Minibinder design against an FMN-binding negative transcriptional regulator

A lysine marks the site on this target, an FMN-binding negative transcriptional regulator from Pseudomonadota. It sits on a helix near the end of the chain, among small and branched hydrophobic residues, and offers both a positive charge and a long hydrocarbon stem. All structures and effects on binding described here come from computer prediction, not from laboratory measurement.

Target sequence: MHIPSDYEIKDKAIIAAFMQQYPFAQVVCAGDTFPIVNHMPLLYDAEQHCLWGHLAKNNPDLNQLTNSRITVVFSGTHGYISPDWYEKTGVPTWNYQAVHVTGTCHIDTSEKITQKIVDELSELHQKSLGLSWVNDYNPAMLSAIVALKIDIHDMRCQFKLSQDRSAIDRKNVIIALQENGQPELAEAMKQAFKL

Starting binder, 90 residues: GGGLRMKDRPLTEEQKVDLVKDLFMLADRYVEYAEAAARGSEEGRAKAEKTWRDIEAYIPALRRQASPELLLRLIARAAPEYEEDKAREQ

The predicted pose of the binder on its target:
Amino acid sequence: MHIPSDYEIKDKAIIAAFMQQYPFAQVVCAGDTFPIVNHMPLLYDAEQHCLWGHLAKNNPDLNQLTNSRITVVFSGTHGYISPDWYEKTGVPTWNYQAVHVTGTCHIDTSEKITQKIVDELSELHQKSLGLSWVNDYNPAMLSAIVALKIDIHDMRCQFKLSQDRSAIDRKNVIIALQENGQPELAEAMKQAFKL
Amino acid sequence: GGGLRMKDRPLTEEQKVDLVKDLFMLADRYVEYAEAAARGSEEGRAKAEKTWRDIEAYIPALRRQASPELLLRLIARAAPEYEEDKAREQ
């Protein structure tokens, strides 16, 4: 994975905040013929340096995931950037935000561990919405799911947000994104640019 | 210019106000960095020079969008909005 230095984010607090903002990730592992991809929300646990999630017990990919080396992708906002939006000519590109995690995936069938992970995930998402806890939880569901733990080996983060362009170029891009129905990417650029 | 250049399209009044607010922010940053440079900071000097170039690039863009008379109205509107925005970022 190549990240040009202008775009690499090494601040672990920013990376953690990003994974909390975009928790719905892709978990990629090797398959018999083609890579296998599972989609799920994941929680970053800074104390254990791991990611937590859960899967249905009947997910056909469980055997492939157990004790496997995996890549996780957290995707933020993205969009096409036209050089026609710059004051000076440039090249067409895509802006985007992503975190890639490499690690080892473990499946745990303990209902106690599964309950803890479901409770923590539910609490985090409910708290982010300003809602009460527990109302969305059905204990009978625990027998149908397993916990997933990903021990993190490496985290790489790329925010490609036109940081190499002048302030007016970035402003024009922000305006164009707002006008073309991409307000989330425009907002990401505004935050990085702090204008 | 040729093609679908963003700079050739008229902006809305709200967008023009935002450009003026950007200039206010760049001016504030320039003053901060220039003061650091006057105290001997090489980092302050480099940042002041970059910020000045950004200000210089904004001026032609704004002049394409506003006559002098419109610019005065935009400034009168943008100044209190900018100060209010700064207060909210506390």

The binder initially meets the target with an N-terminal loop and two helices. In the loop, M6 lies against target W85, N172 and I175. On helix 1, L19 and D22 meet the lysine, target K171, while R29 reaches the backbone of target F193 and K194. On helix 2, D54, Y58 and A61 cover target A167 and I168. Each trial mutates the binder and is compared with the working design, the best one up to that point.

Trial 1. The M6L and Y58R variant loses heavily to the working design on predicted affinity. Before mutation, loop residue M6 packs against target W85, N172 and I175 and shares a backbone hydrogen bond with D84, while Y58 on helix 2 covers target A167 and I168. The variant has no reliable pose. A branched leucine may fit the first patch poorly, or a charged arginine may suit the second badly, but the two effects cannot be separated. Neither mutation is kept.

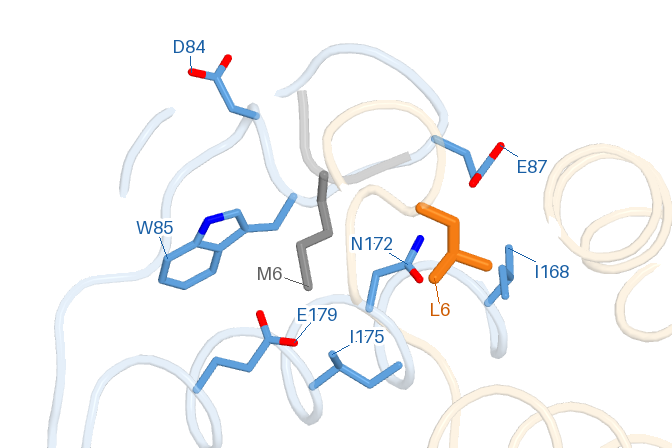
M6L near target D84, W85, N172 and I175, with the variant laid onto the earlier pose, the old side chain gray, the new one orange and target residues blue. These views use one predicted model apiece and draw its polar contacts as dashes; the text follows the consensus of the predictions, so the two can differ.

Trial 2. Predicted binding after D22E and D54S is much weaker. Binder D22 on helix 1 forms a salt bridge with target K171, and D54 on helix 2 hydrogen bonds to the backbone of target A167. Glutamate keeps the charge but moves it outward, while serine is shorter than aspartate and neutral. Either could upset a closely spaced polar contact, though the model offers no dependable placement to inspect. Both aspartates stay.

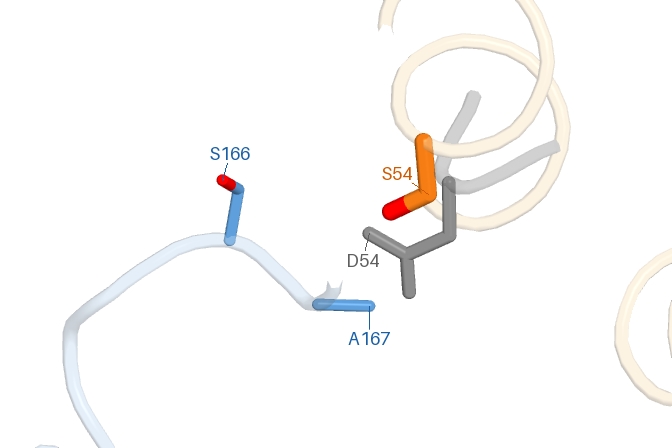
D54S beside target S166 and A167.

Trial 3. The computed consequence of A61L is weakened binding. Binder A61 on helix 2 rests against target I168, and with leucine there the complex is no longer predicted with confidence. The larger side chain may be hard to accommodate in the arrangement this design adopts. The working design is unchanged.

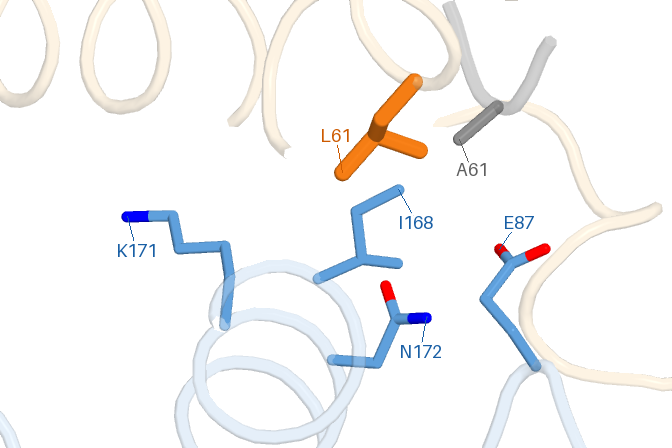
A61L among target E87, I168, K171 and N172.

Trial 4. With L11A and D22L, predicted affinity is compromised. Shortening loop residue L11 removes its contact with target I175. At binder position 22, leucine gives up the salt bridge to target K171 and lies against A167 and I168 instead. Binder L19 also loses K171, and Y58 loses A167. The new hydrophobic contacts apparently fail to repay these losses, and the pair is dropped.

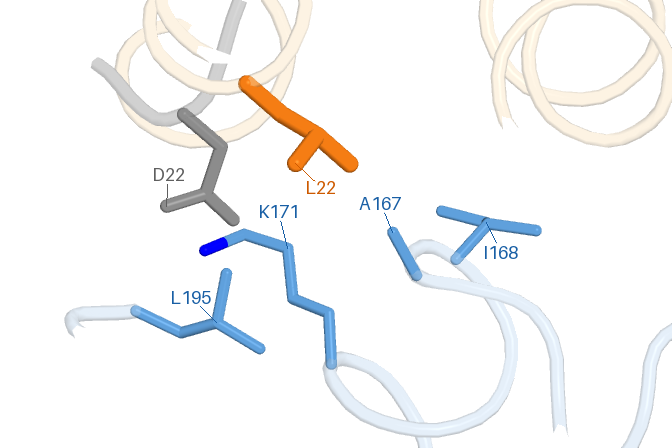
D22L with target A167, I168, K171 and L195.

Trial 5. Relative to the working design, Y58L weakens the modelled association. Leucine on helix 2 touches the same target residues as tyrosine, A167 and I168. Elsewhere, binder Q15 gains contact with target I175 and D54 pairs with R170, but hydrogen bonds from binder M6, R29 and D54 to the target backbone disappear. A flat ring may seat the binder in a way that leucine cannot. Y58 remains.

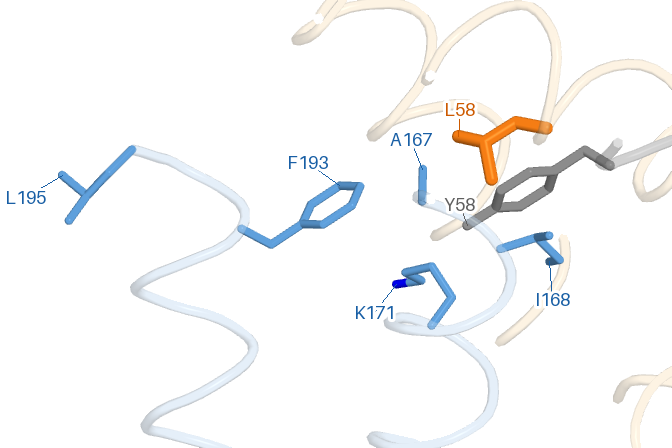
Y58L with target A167, I168, K171 and F193.

Trial 6. M25E seems to matter little for predicted binding. Binder M25 on helix 1 has no consistent partner, whereas glutamate reaches target L195. Meanwhile binder M6 loses touch with target I175. A charged side chain against a leucine is unlikely to add much, and the mutation is not adopted.

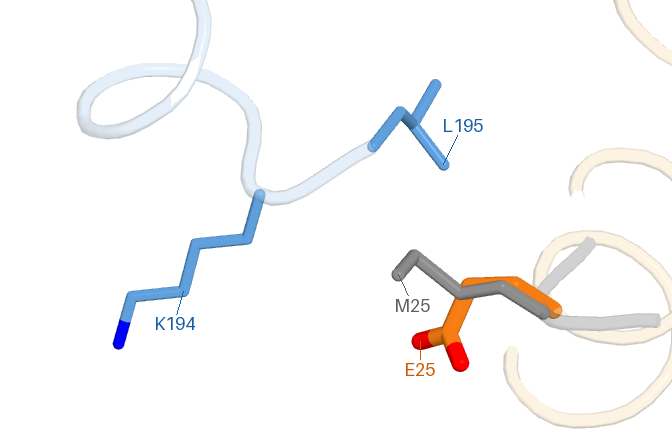
M25E near target K194 and L195.

Trial 7. The L4R and A61I variant loses to the working design on computed affinity. Loop residue L4 only grazes target D84, and A61 sits against target I168. Arginine could in principle pair with the aspartate, but no trustworthy pose emerges. Isoleucine adds bulk at position 61, as leucine does in trial 3, and its branching is less suited to a helix. L4R may also contribute, and both are discarded.

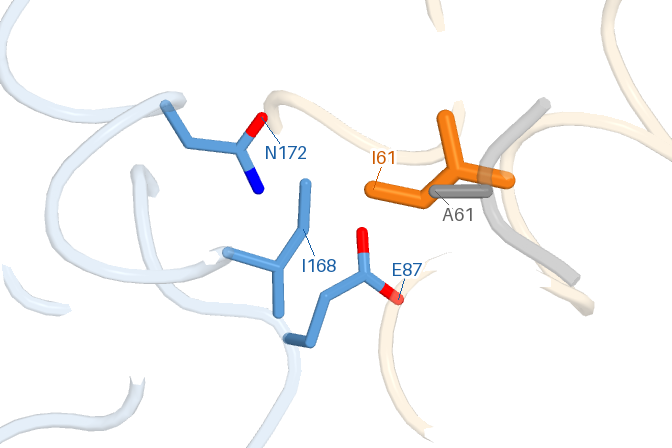
A61I beside target E87, I168 and N172.

Trial 8. Binding after M6Y and D22Q is expected to be weaker. Tyrosine in the binder loop keeps target W85 and reaches A176 and E179, but gives up N172, I175 and the backbone bond to D84. Glutamine at position 22 touches target K171 and L195 without the charge for a salt bridge. Binder D18 takes up that pairing with K171, and K7 bonds to the backbone of target E87. These replacements appear insufficient, so M6 and D22 stay.

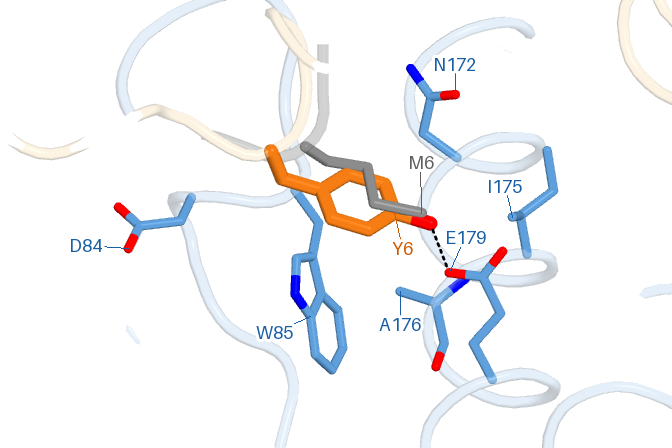
M6Y with target D84, W85, N172, I175, A176 and E179.

Trial 9. The predicted consequence of R29N and A61L is strengthened binding. On helix 1, asparagine gives up the arginine's hydrogen bonds to the backbone of target F193 and K194 and only brushes them. On helix 2, L61 meets target K171, where alanine met I168. Binder D18 gains salt bridges to target K171 and K190, and Y33 bonds to the backbone of K194. Binder M6 and D54 lose their bonds to the target backbone, and Y58 leaves I168. Since A61L alone fares worse in trial 3, R29N makes the difference when leucine is present, perhaps by letting the helices settle differently. R29N is not tested alone. Both mutations enter the working design.

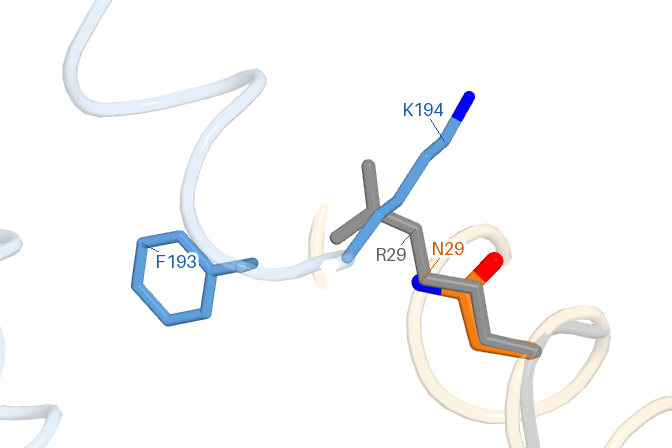
R29N beside target F193 and K194, with the old binder laid onto the new pose.

Trial 10. With N29H and A57V, modelled affinity is badly compromised. Binder N29 lies at the edge of target F193 and K194, and A57 on helix 2 sits against target A167. The variant cannot be placed reliably. A ring at the first position or a branched side chain at the second may fit poorly, but neither is isolated. Both are set aside.

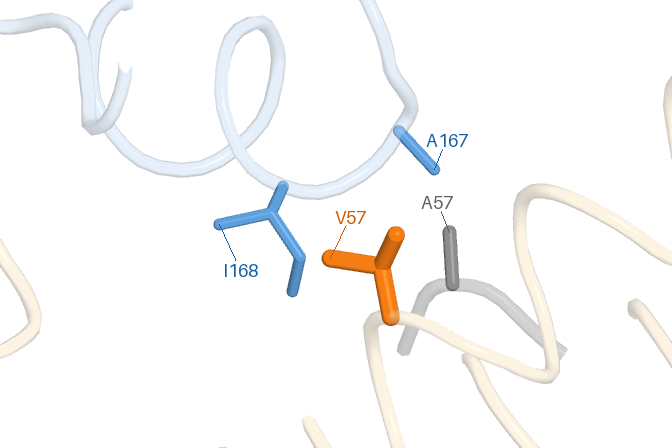
A57V next to target A167 and I168.

Trial 11. Relative to the working design, Y33H and A57E strengthen the predicted association. Histidine on helix 1 loses the tyrosine's bond to the backbone of target K194 and retains only a light touch. Glutamate at position 57 extends the alanine's contact with target A167 to S166 and I168, and hydrogen bonds to the A167 backbone. An acidic group suits the start of a helix, where backbone amides are exposed. That is a plausible source of the gain, although the credit belongs to the pair. Both are carried forward.

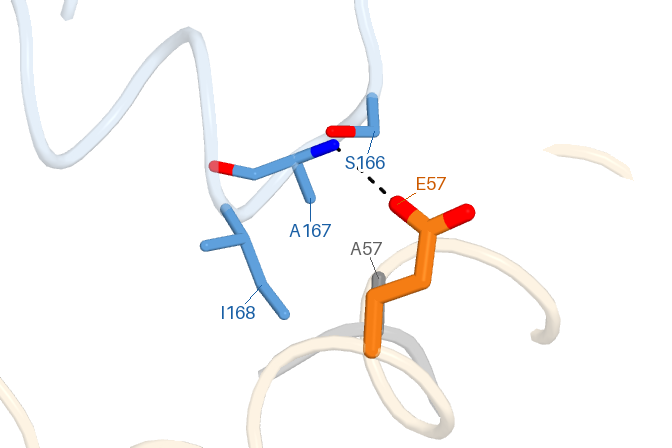
A57E with target S166, A167 and I168.

Trial 12. Y58Q seems to hurt predicted binding severely. In the working design, binder Y58 now lies against target A167, K171 and F193. With glutamine there, no convincing pose is found. Together with Y58L, this suggests that the position needs a broad aromatic face, which neither a polar amide nor an aliphatic side chain supplies. The tyrosine is retained.

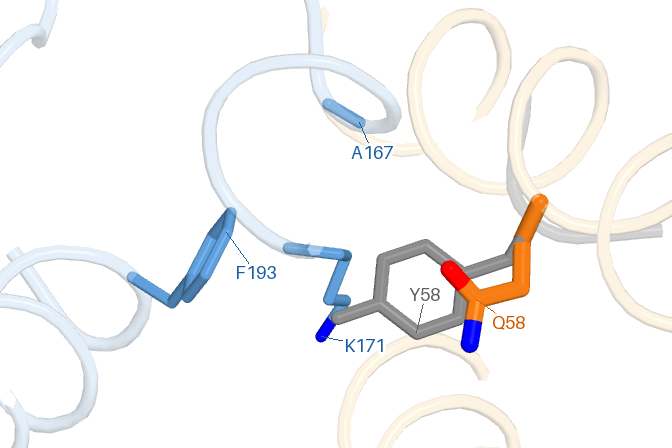
Y58Q among target A167, K171 and F193.

Trial 13. The P60A variant wins against the working design on computed affinity. Neither proline nor alanine at this helix 2 position makes lasting contact with the target. Elsewhere, binder D22 gains a salt bridge to target K190, and E57 gains a hydrogen bond to the backbone of I168. Proline interrupts helical hydrogen bonding, so its removal may let the helix present its side chains better. A60 joins the working design.

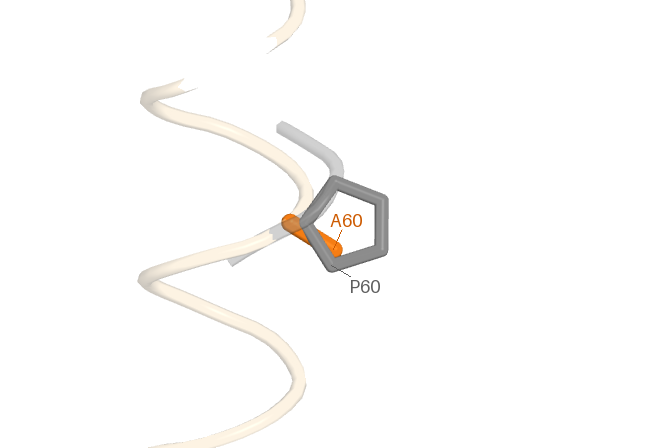
P60A, with no target residue close enough to be drawn.

Trial 14. Predicted binding after L19Y and N29D is much weaker. Tyrosine on helix 1 keeps the leucine's contact with target K171, adds I168 and I175, and hydrogen bonds to N172. Aspartate at position 29 loses the asparagine's contact with target K194. The binder shifts: R5 and M6 engage target D84 and Q15 reaches I175, but L11 leaves I175, and both D18 and D22 lose their salt bridges to K190. The larger ring may gain local contacts at the expense of the overall fit. Neither mutation is kept.

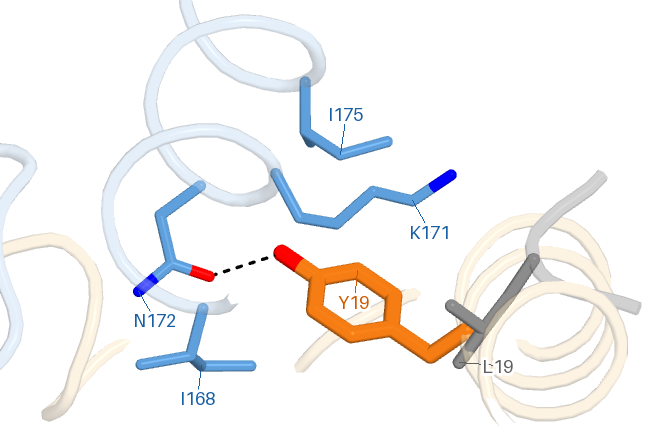
L19Y with target I168, K171, N172 and I175.

Trial 15. The expected consequence of L26E and E32Q, both on helix 1, is greatly weakened binding. Binder L26 packs against target F193, which glutamate scarcely reaches, and glutamine at position 32 loses the salt bridge to target K194. Binder M25 and E89 pick up K194, but N29 loses it, D22 loses K190 and D54 loses F193. Giving up a hydrophobic contact and a charge pair together probably loosens the hold on the target's last helix. L26 and E32 remain.

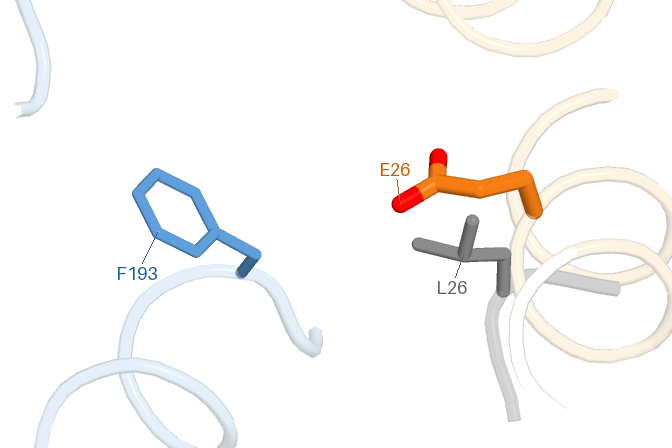
L26E beside target F193.

Trial 16. With E32P, predicted affinity is compromised. The salt bridge from binder E32 to target K194 disappears, and proline makes no regular contact in its place. Both substitutions tried here remove this pairing, which supports a role for the acid, though proline may also distort helix 1. The mutation is dropped.

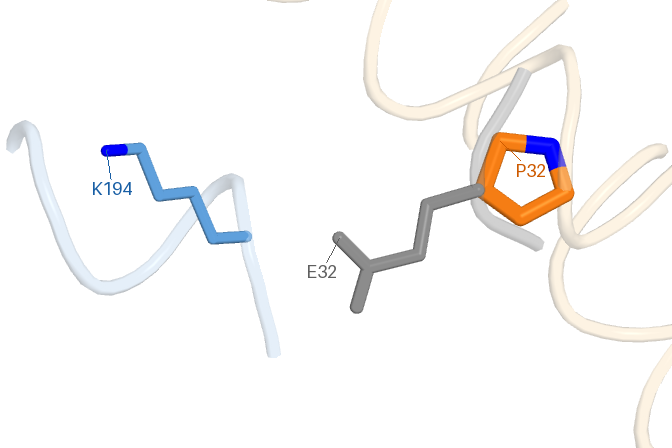
E32P near target K194.

Trial 17. Relative to the working design, K50R and Y58F strengthen the computed association. On helix 2, K50 bonds to the backbone of target F193 but sits close to the like charge of target R170. Arginine bonds to the backbone of L195 instead, and that close approach is gone. F58 keeps the tyrosine's contacts with target A167, K171 and F193, so the hydroxyl appears dispensable. Less repulsion or a more hydrophobic ring could each explain the gain. Both mutations are kept.

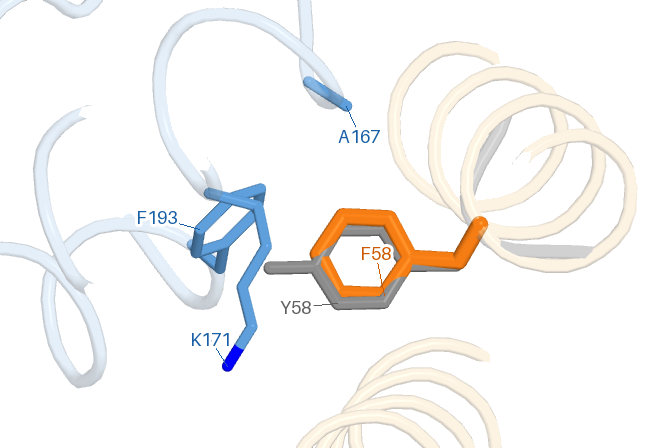
Y58F with target A167, K171 and F193.

The design from trial 17 is the best overall. It carries R29N, Y33H, K50R, A57E, Y58F, P60A and A61L, has a confidently modelled interface, and is predicted to bind far better than the starting design.

Final binder: GGGLRMKDRPLTEEQKVDLVKDLFMLADNYVEHAEAAARGSEEGRAKAERTWRDIEEFIALLRRQASPELLLRLIARAAPEYEEDKAREQ

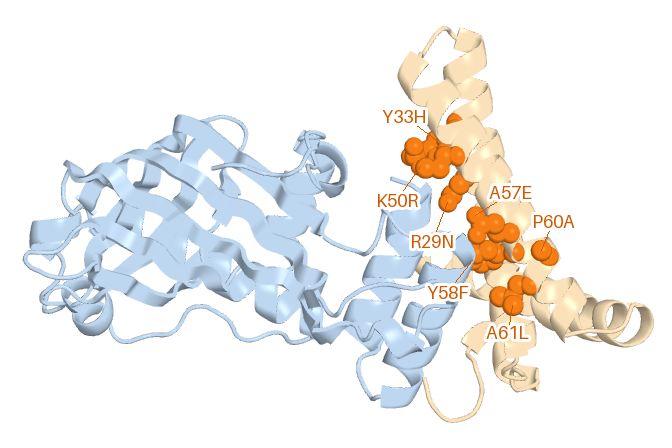
The whole final complex, with the target pale blue, the binder pale orange and side chains that differ from the start shown as orange spheres.

The predictions favor a binder that combines hydrophobic packing with well-placed acids. An aromatic ring at binder position 58 covers target A167, K171 and F193, with L19 against K171 and M25 and L26 against F193. Binder D18 and D22 pair with target K171 and K190, E32 with K194, and D54 with R170, while E57 bonds to the backbone of A167 and I168. At the edges, binder M6 and L11 supply hydrophobic contact with target W85 and I175, R9 and R64 pair with E179 and E87, and R50 reaches the backbone of L195. Support for many of these positions rests on paired mutations or on the modelled contacts alone.

The predictions also favor alanine over proline at binder position 60, and leucine at 61 only in company with N29. They disfavor losing the ring at 58 or the acid at 32 and, on the evidence of paired mutations, replacing D22, enlarging L19 or putting a charge at 26. Added contacts at one position are a poor guide when they come with the loss of salt bridges to the target's lysines.